# Substitutions in a nanobody against a PqqD family chaperone

The target is a Streptomyces lasso peptide biosynthesis PqqD family chaperone.

Target sequence: MSYSLAPHVAAAETDDGMVLLHETTGRYWMLNTTGAAVVRSLRQGKEVAEIVDELSARFSLDITRVTADVDALLKRLTEAGLVTR

Starting nanobody, numbered sequentially: QVQLQESGGGLVQPGGSLRLSCAASGFTGSPNTSYWVRQAPEKGLEWVSTIRPRSGRTYYKDSVKGRFTVSRDNAKNTLYLQMNSLKPEDAAQYYCATAYKDELNELYRGQGTQVTVSS

Structure prediction before any mutation:
């Protein structure tokens, strides 16, 4: 599966997360540490499978659980208009 | 529904001080992590500071450390940003924002408050 940041979405890093701005609507979102890591990896062009592998290894977590969490996050980002595909 | 109202901006000389306020209403439950962000045409969106709800720990963008202080009055549901030693590069529209638990929270903000630093 492949996702990318939607057009006209700006991002700024925080102390341990990320703020997203949808420039055309003026709406803001905050991502926590985990969500920021996912979005950061999408901005680097990484595919979902690679993101899941890296998060699972980084946090020593079950890959099935991480896959479900990443998929749920991507669904919410898509519904918010922050990512496409 | 959550509503945020920023105030306290204005025109100040370099080296001056301003105290920004952010009054919040419509919250249900305990306060969450709160942020100050700023937006300027040349710089775009920048994070300024964070305050954690339980610990009260504060975090700052490096360029404002030692000059800005974020605080919260939970009884008044009000967030503050004390800005000292202001520089021209601090000029921006300042917004407060509050996130709920979860990996993605829409931030609620008001219209912002303008800080202008004349040289």
């Amino acid at each position: 599966m492949s996702y990318s940041l939607a057009p006209h979405v700006a991002a700024a890093e925080t102390d341990d997360g990320m703020v997203l701005l949808h420039e055309t609507t003026g709406r803001y979102w905050m991502l926590n540490t985990t969500g920021a890591a996912v979005v950061r990896s999408l901005r680097q062009g990484k595919e979902v499978a690679e993101i899941v592998d890296e998060l699972s290894a980084r946090f020593s977590l079950d890959i099935t659980r991480v896959t479900a969490d990443v998929d749920a996050l991507l669904k919410r980002l898509t519904e918010a208009g922050l990512v496409t595909r | 529904q959550v509503q945020l109202q920023e105030s306290g901006g204005g025109l100040v000389q370099p080296g001056g001080s301003l105290r920004l306020s952010c009054a919040a209403s419509g919250f249900t439950g305990s306060p969450n992590t709160s942020y100050w962000v700023r937006q300027a045409p040349e710089k775009g969106l920048e994070w300024v500071s964070t305050i954690r709800p339980r610990s009260g720990r504060t975090y700052y963008k490096d360029s404002v450390k030692g000059r800005f202080t974020v605080s919260r009055d939970n009884a008044k549901n009000t967030l503050y940003l004390q800005m000292n030693s202001l520089k021209p590069e601090d000029a921006a529209q300042y917004y407060c924002a509050t996130a709920y638990k979860d990996e993605l929270n829409e931030l609620y903000r008001g219209q912002g408050t303008q800080v202008t630093v004349s040289s």

None of these binders has been made or assayed; structures and binding effects alike are predictions.

## D102G

Problem: The starting nanobody is our first template. Its CDR3 residue D102 makes no lasting target contact. Does removing the side chain matter?

Solution: Computed binding is essentially unchanged, and the template stays. Glycine only grazes target N32, so the aspartate seems dispensable.

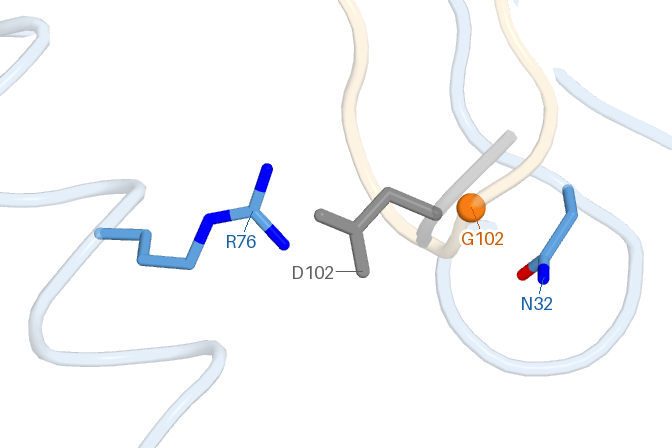
D102G near target N32 and R76, with the old side chain gray, the new orange and target residues blue. The close-ups each come from a single predicted structure, whose polar contacts are dashed; some don't hold up in repeat predictions, and the text doesn't count them.

## E106Y

Problem: In CDR3, E106 forms a salt bridge with target R27 and rests against target W29. Can tyrosine stand in?

Solution: Predicted affinity holds level, and the template stays. Tyrosine merely brushes target W29, and backbone hydrogen bonds to target Y28 and M30 disappear, leaving the tie unexplained.

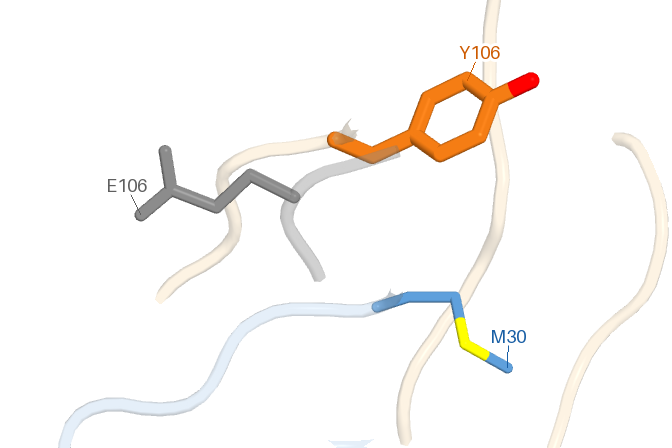
E106Y near target M30, with the old binder overlaid on the new pose.

## D102G/E103V/L104V

Problem: In CDR3, E103 pairs with target R76, while L104 nestles among target W29, L31, R76 and L77. What do two valines do alongside D102G?

Solution: Computed binding hardly moves, so the template stands. V103 loses the salt bridge and V104 only skims target R76, suggesting this stretch contributes little in this template.

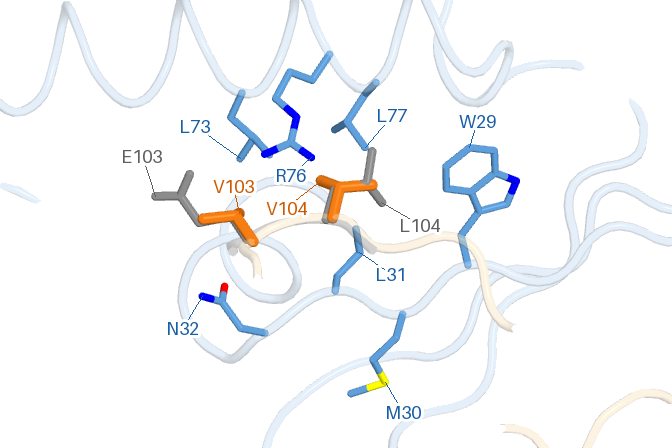
E103V and L104V near target W29, L31, R76 and L77.

## A99G/E103Q/N105T

Problem: In CDR3, A99 has no stable contact, E103 pairs with target R76, and N105 bonds backbone to backbone with target M30. What if all three change?

Solution: Predicted affinity is far higher, and this variant becomes the template. Q103 meets target N32 and L73, while T105 keeps the backbone bond. The backbones of binder D102 and Q103 now hydrogen-bond to target N32, and binder K101 pairs with target D16. The loop probably seats better, though no single substitution can be credited.

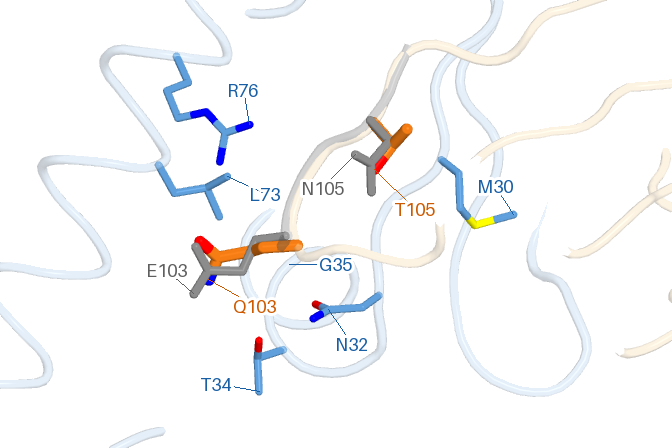
E103Q and N105T near target M30, N32 and L73.

## Y35L/Q103E/E106I

Problem: CDR1's Y35 touches target M30, Q103 meets target N32 and L73, and E106 pairs with target R27. What follows from replacing them?

Solution: The modelled interface deteriorates sharply. L35 and I106 make only glancing contacts, and E103 makes no steady ones. Any of these losses could be responsible.

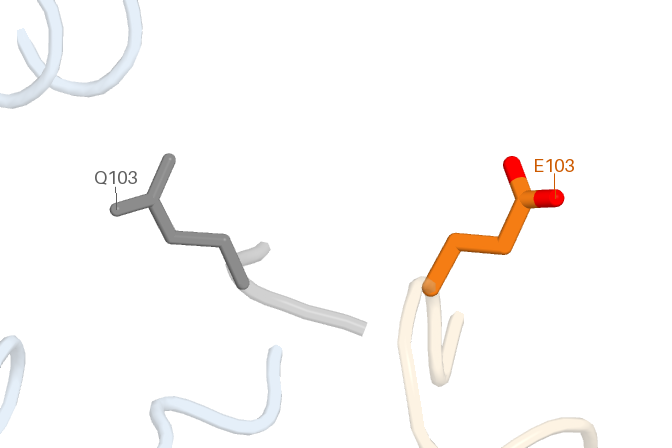
Q103E, with the old binder overlaid on the new pose.

## P31E

Problem: P31, in CDR1, has no persistent target contact. Does glutamate make a difference?

Solution: Computed binding goes up, and P31E joins the template. E31 has no steady partner either, so the contacts do not explain the gain.

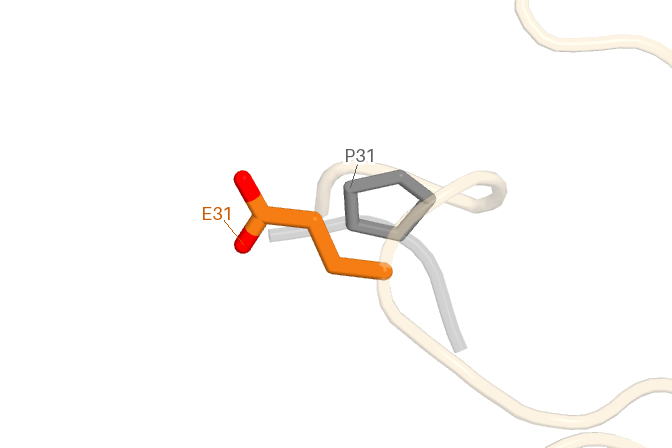
P31E in the nanobody.

## Y59N/L104Q

Problem: CDR2's Y59 lies against target D15, and L104 occupies the pocket around target W29, L31 and L77. How do two amides fare?

Solution: This pair is predicted to impair binding severely. N59 hydrogen-bonds to target D15, but Q104 leaves target W29 and L77 and bonds to the target backbone, while binder K101 loses its salt bridge. Polar bonds probably cannot repay the lost hydrophobic packing.

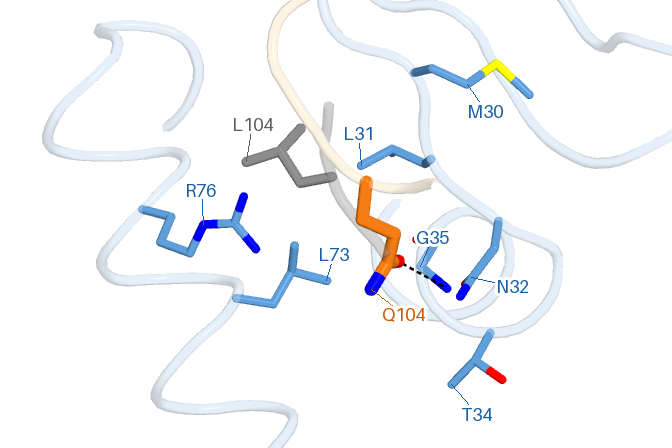
L104Q near target M30, L31, N32 and G35.

## R52W/Y100N/T105R

Problem: CDR2's R52 pairs with target D15 and D16. In CDR3, Y100 grazes target M30 and T105 bonds to its backbone. What do these replacements bring?

Solution: Predicted affinity is much lower. R105 keeps the backbone bond, N100 loses touch, and W52 offers only a hydrogen bond to target D15. Losing the positive charge beside two aspartates is one plausible cause.

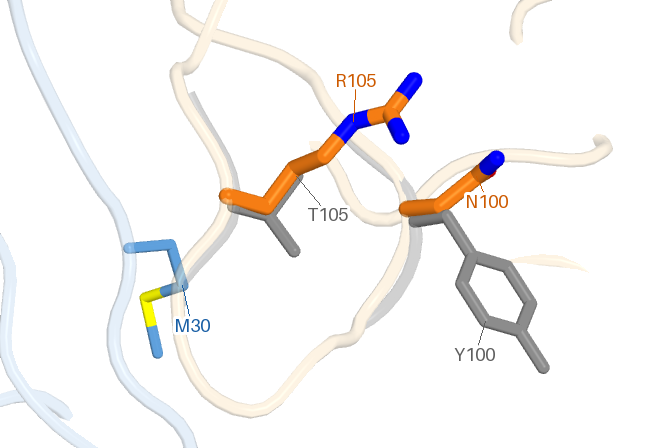
Y100N and T105R near target M30.

## Y100F/L104Q

Problem: Y100 brushes target M30, and L104 fills the pocket by target W29. What happens when L104Q accompanies Y100F?

Solution: Computed binding goes down steeply. F100 makes no lasting contact, and Q104 again abandons target W29 and L77. The repeat points to L104Q, although neither variant isolates it.

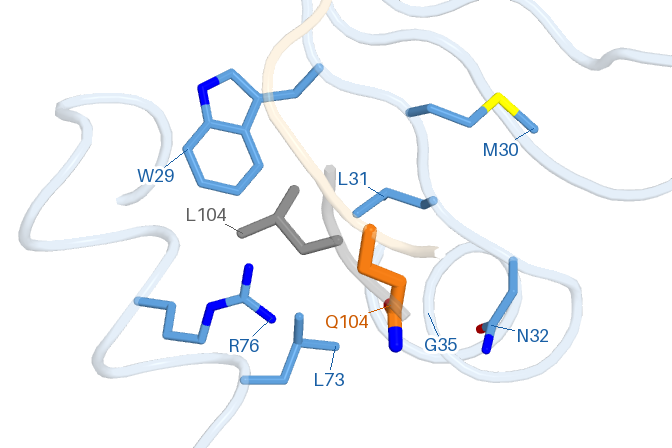
L104Q near target W29, L31 and N32.

## Q103A/T105L

Problem: Q103 leans on target N32 and L73, and both it and T105 bond to the target backbone. Do their side chains matter?

Solution: These substitutions are expected to reduce affinity greatly. Both backbone bonds survive, but alanine lacks glutamine's packing. Leucine may also favor an extended backbone less than threonine does.

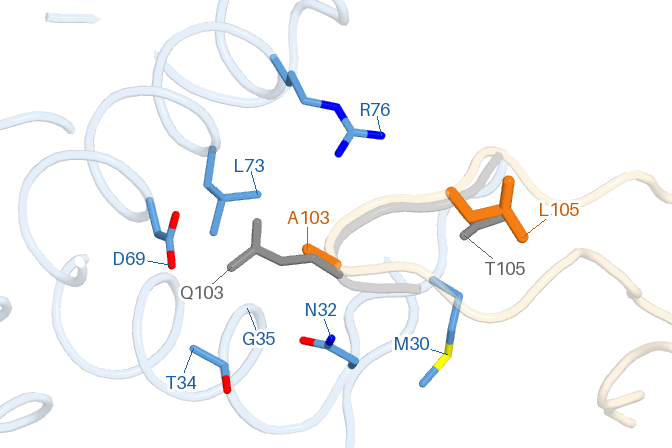
Q103A and T105L near target M30, N32 and L73.

## Q103L/L104Y/E106V

Problem: Q103 meets target N32, L104 reaches target L77, and E106 pairs with target R27. Can leucine, tyrosine and valine take over?

Solution: Predicted affinity is far lower. No reliable bound arrangement emerges, so contacts cannot tell us why.

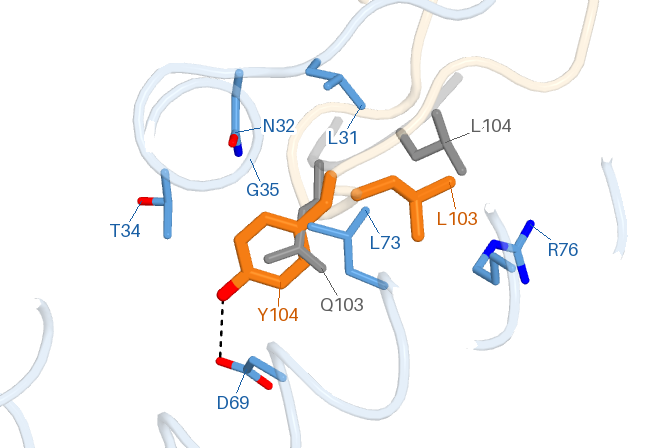
Q103L and L104Y with target L31, N32, L73 and R76.

## Q103Y/E106W

Problem: Q103 touches target N32 and L73, while E106 touches target R27 and W29. What about aromatics at both positions?

Solution: The modelled interface deteriorates markedly. Y103 keeps target N32 but loses target L73. W106 retains both neighbors without the salt bridge, suggesting that bulk does not replace charge pairing.

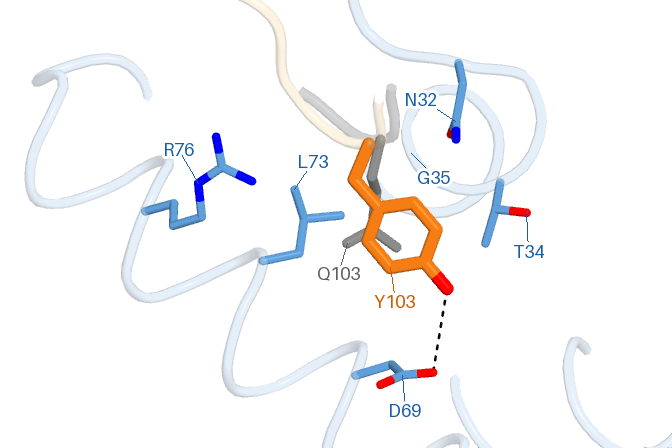
Q103Y near target N32, T34 and L73.

## D102G/L104F

Problem: D102 bonds through its backbone to target N32, and L104 sits among target W29, L31 and L77. How do glycine and phenylalanine compare?

Solution: Predicted affinity is about the same, and the template is retained. G102 keeps the bond, and F104 additionally reaches target L73, A80 and L82, while binder Y35 loses target M30. The pocket apparently accepts a nonpolar ring.

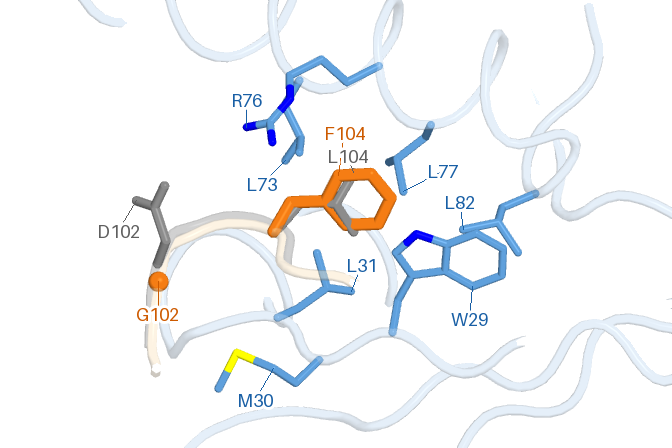
D102G and L104F with target W29, L73, L77 and L82.

## R52K/Y100H

Problem: R52 forms salt bridges with target D15 and D16, and Y100 skims target M30. What do lysine and histidine do?

Solution: The pair is expected to enhance affinity and enters the template. K52 keeps both salt bridges, and H100 still only grazes target M30. These similar contacts leave the gain unexplained.

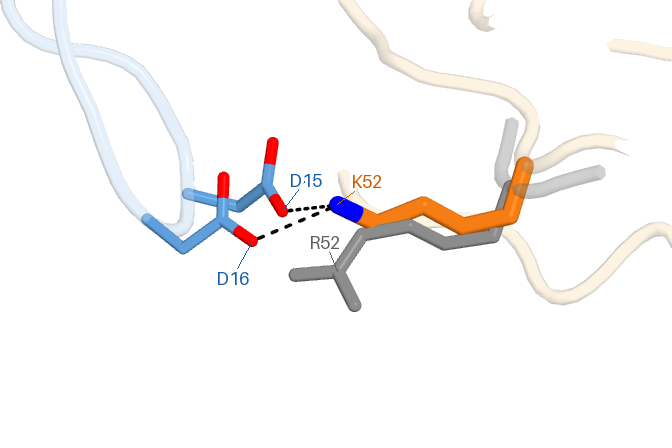
R52K beside target D15 and D16.

## Y35F/D102R/L107R

Problem: Y35 now contacts target T14, V19 and M30, and D102 brushes target L31, N32 and R76. CDR3's L107 covers target Y28, W29 and M30. What results from phenylalanine and two arginines?

Solution: Computed binding goes down a long way. F35 loses target V19, and R102 only grazes target N32. R107 holds target Y28 but loses its other partners, perhaps because charge suits this nonpolar surface poorly.

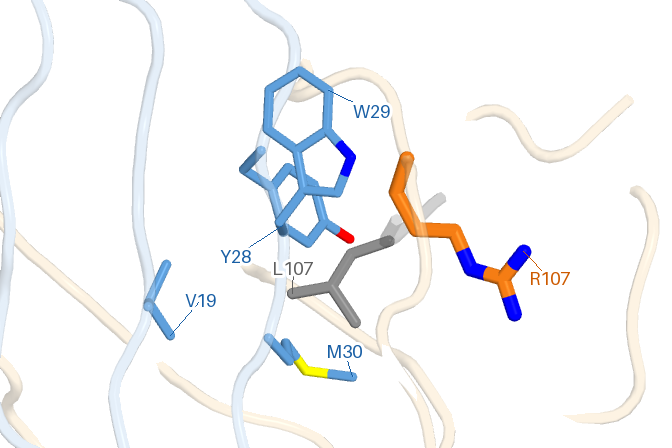
L107R near target Y28, W29 and M30.

## E106F

Problem: E106 still pairs with target R27 and rests on target W29. What does phenylalanine alone do?

Solution: It is predicted to impair binding strongly. F106 touches both residues but cannot form a salt bridge. Since E106Y is neutral in the starting nanobody, the charge may matter more once CDR3 is better seated.

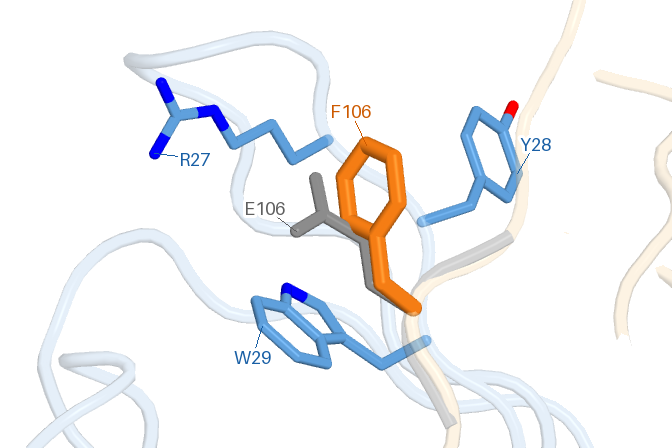
E106F near target R27, Y28 and W29.

## L104I

Problem: L104 contacts target W29, L31, L73, R76 and L77. Is its isomer equivalent?

Solution: Predicted affinity is much lower. I104 keeps the same partners, but binder Y35 loses target T14 and V19, and binder Q39 loses its hydrogen bond to target Y28. Branching near the backbone may shift this pose, although the starting nanobody tolerates valine here alongside other substitutions.

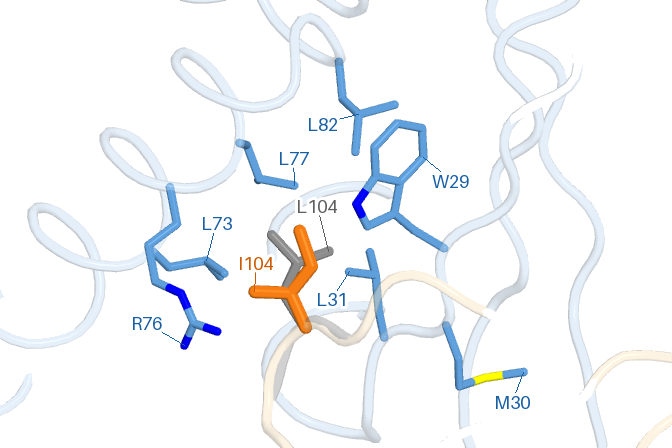
L104I among target W29, L31, L73 and L77.

## P31E/R52K/A99G/Y100H/E103Q/N105T

The best variant carries these substitutions, and its predicted affinity is far higher than the starting nanobody's.

Final sequence: QVQLQESGGGLVQPGGSLRLSCAASGFTGSENTSYWVRQAPEKGLEWVSTIKPRSGRTYYKDSVKGRFTVSRDNAKNTLYLQMNSLKPEDAAQYYCATGHKDQLTELYRGQGTQVTVSS

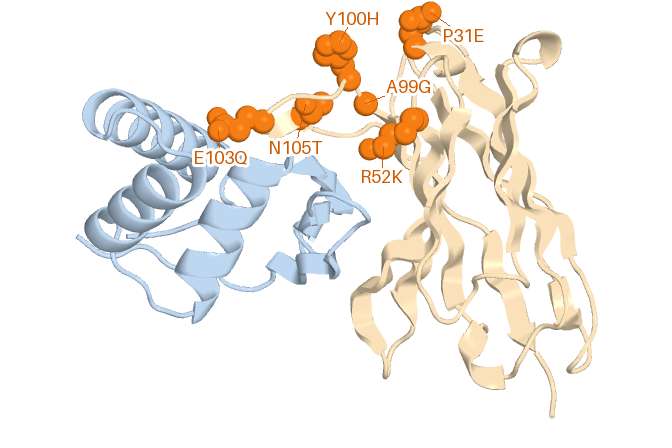
The final complex, with the target pale blue, the binder pale orange and substituted side chains as orange spheres.

What does this target want? The predictions favor a CDR3 running along the target's strand, with binder positions 103, 105 and 107 bonding backbone to backbone with target N32, M30 and Y28. The preferred side chains are glutamine at 103, leucine or possibly phenylalanine in the pocket at 104, threonine at 105, glutamate at 106 facing target R27, and nonpolar leucine at 107.

Around that strand, they favor positive charges at binder 52 and 101 for the acidic patch at target D15 and D16, and tyrosine at binder 35 against target V19 and M30. The nanobody's framework residues V37, Q39, L45 and R109 surround target Y28.

In the improved templates, the predictions disfavor glutamine or isoleucine at binder 104, arginine at 107, and removing the charge at 52 or 106. Of these warnings, only L104I and E106F rest on single substitutions.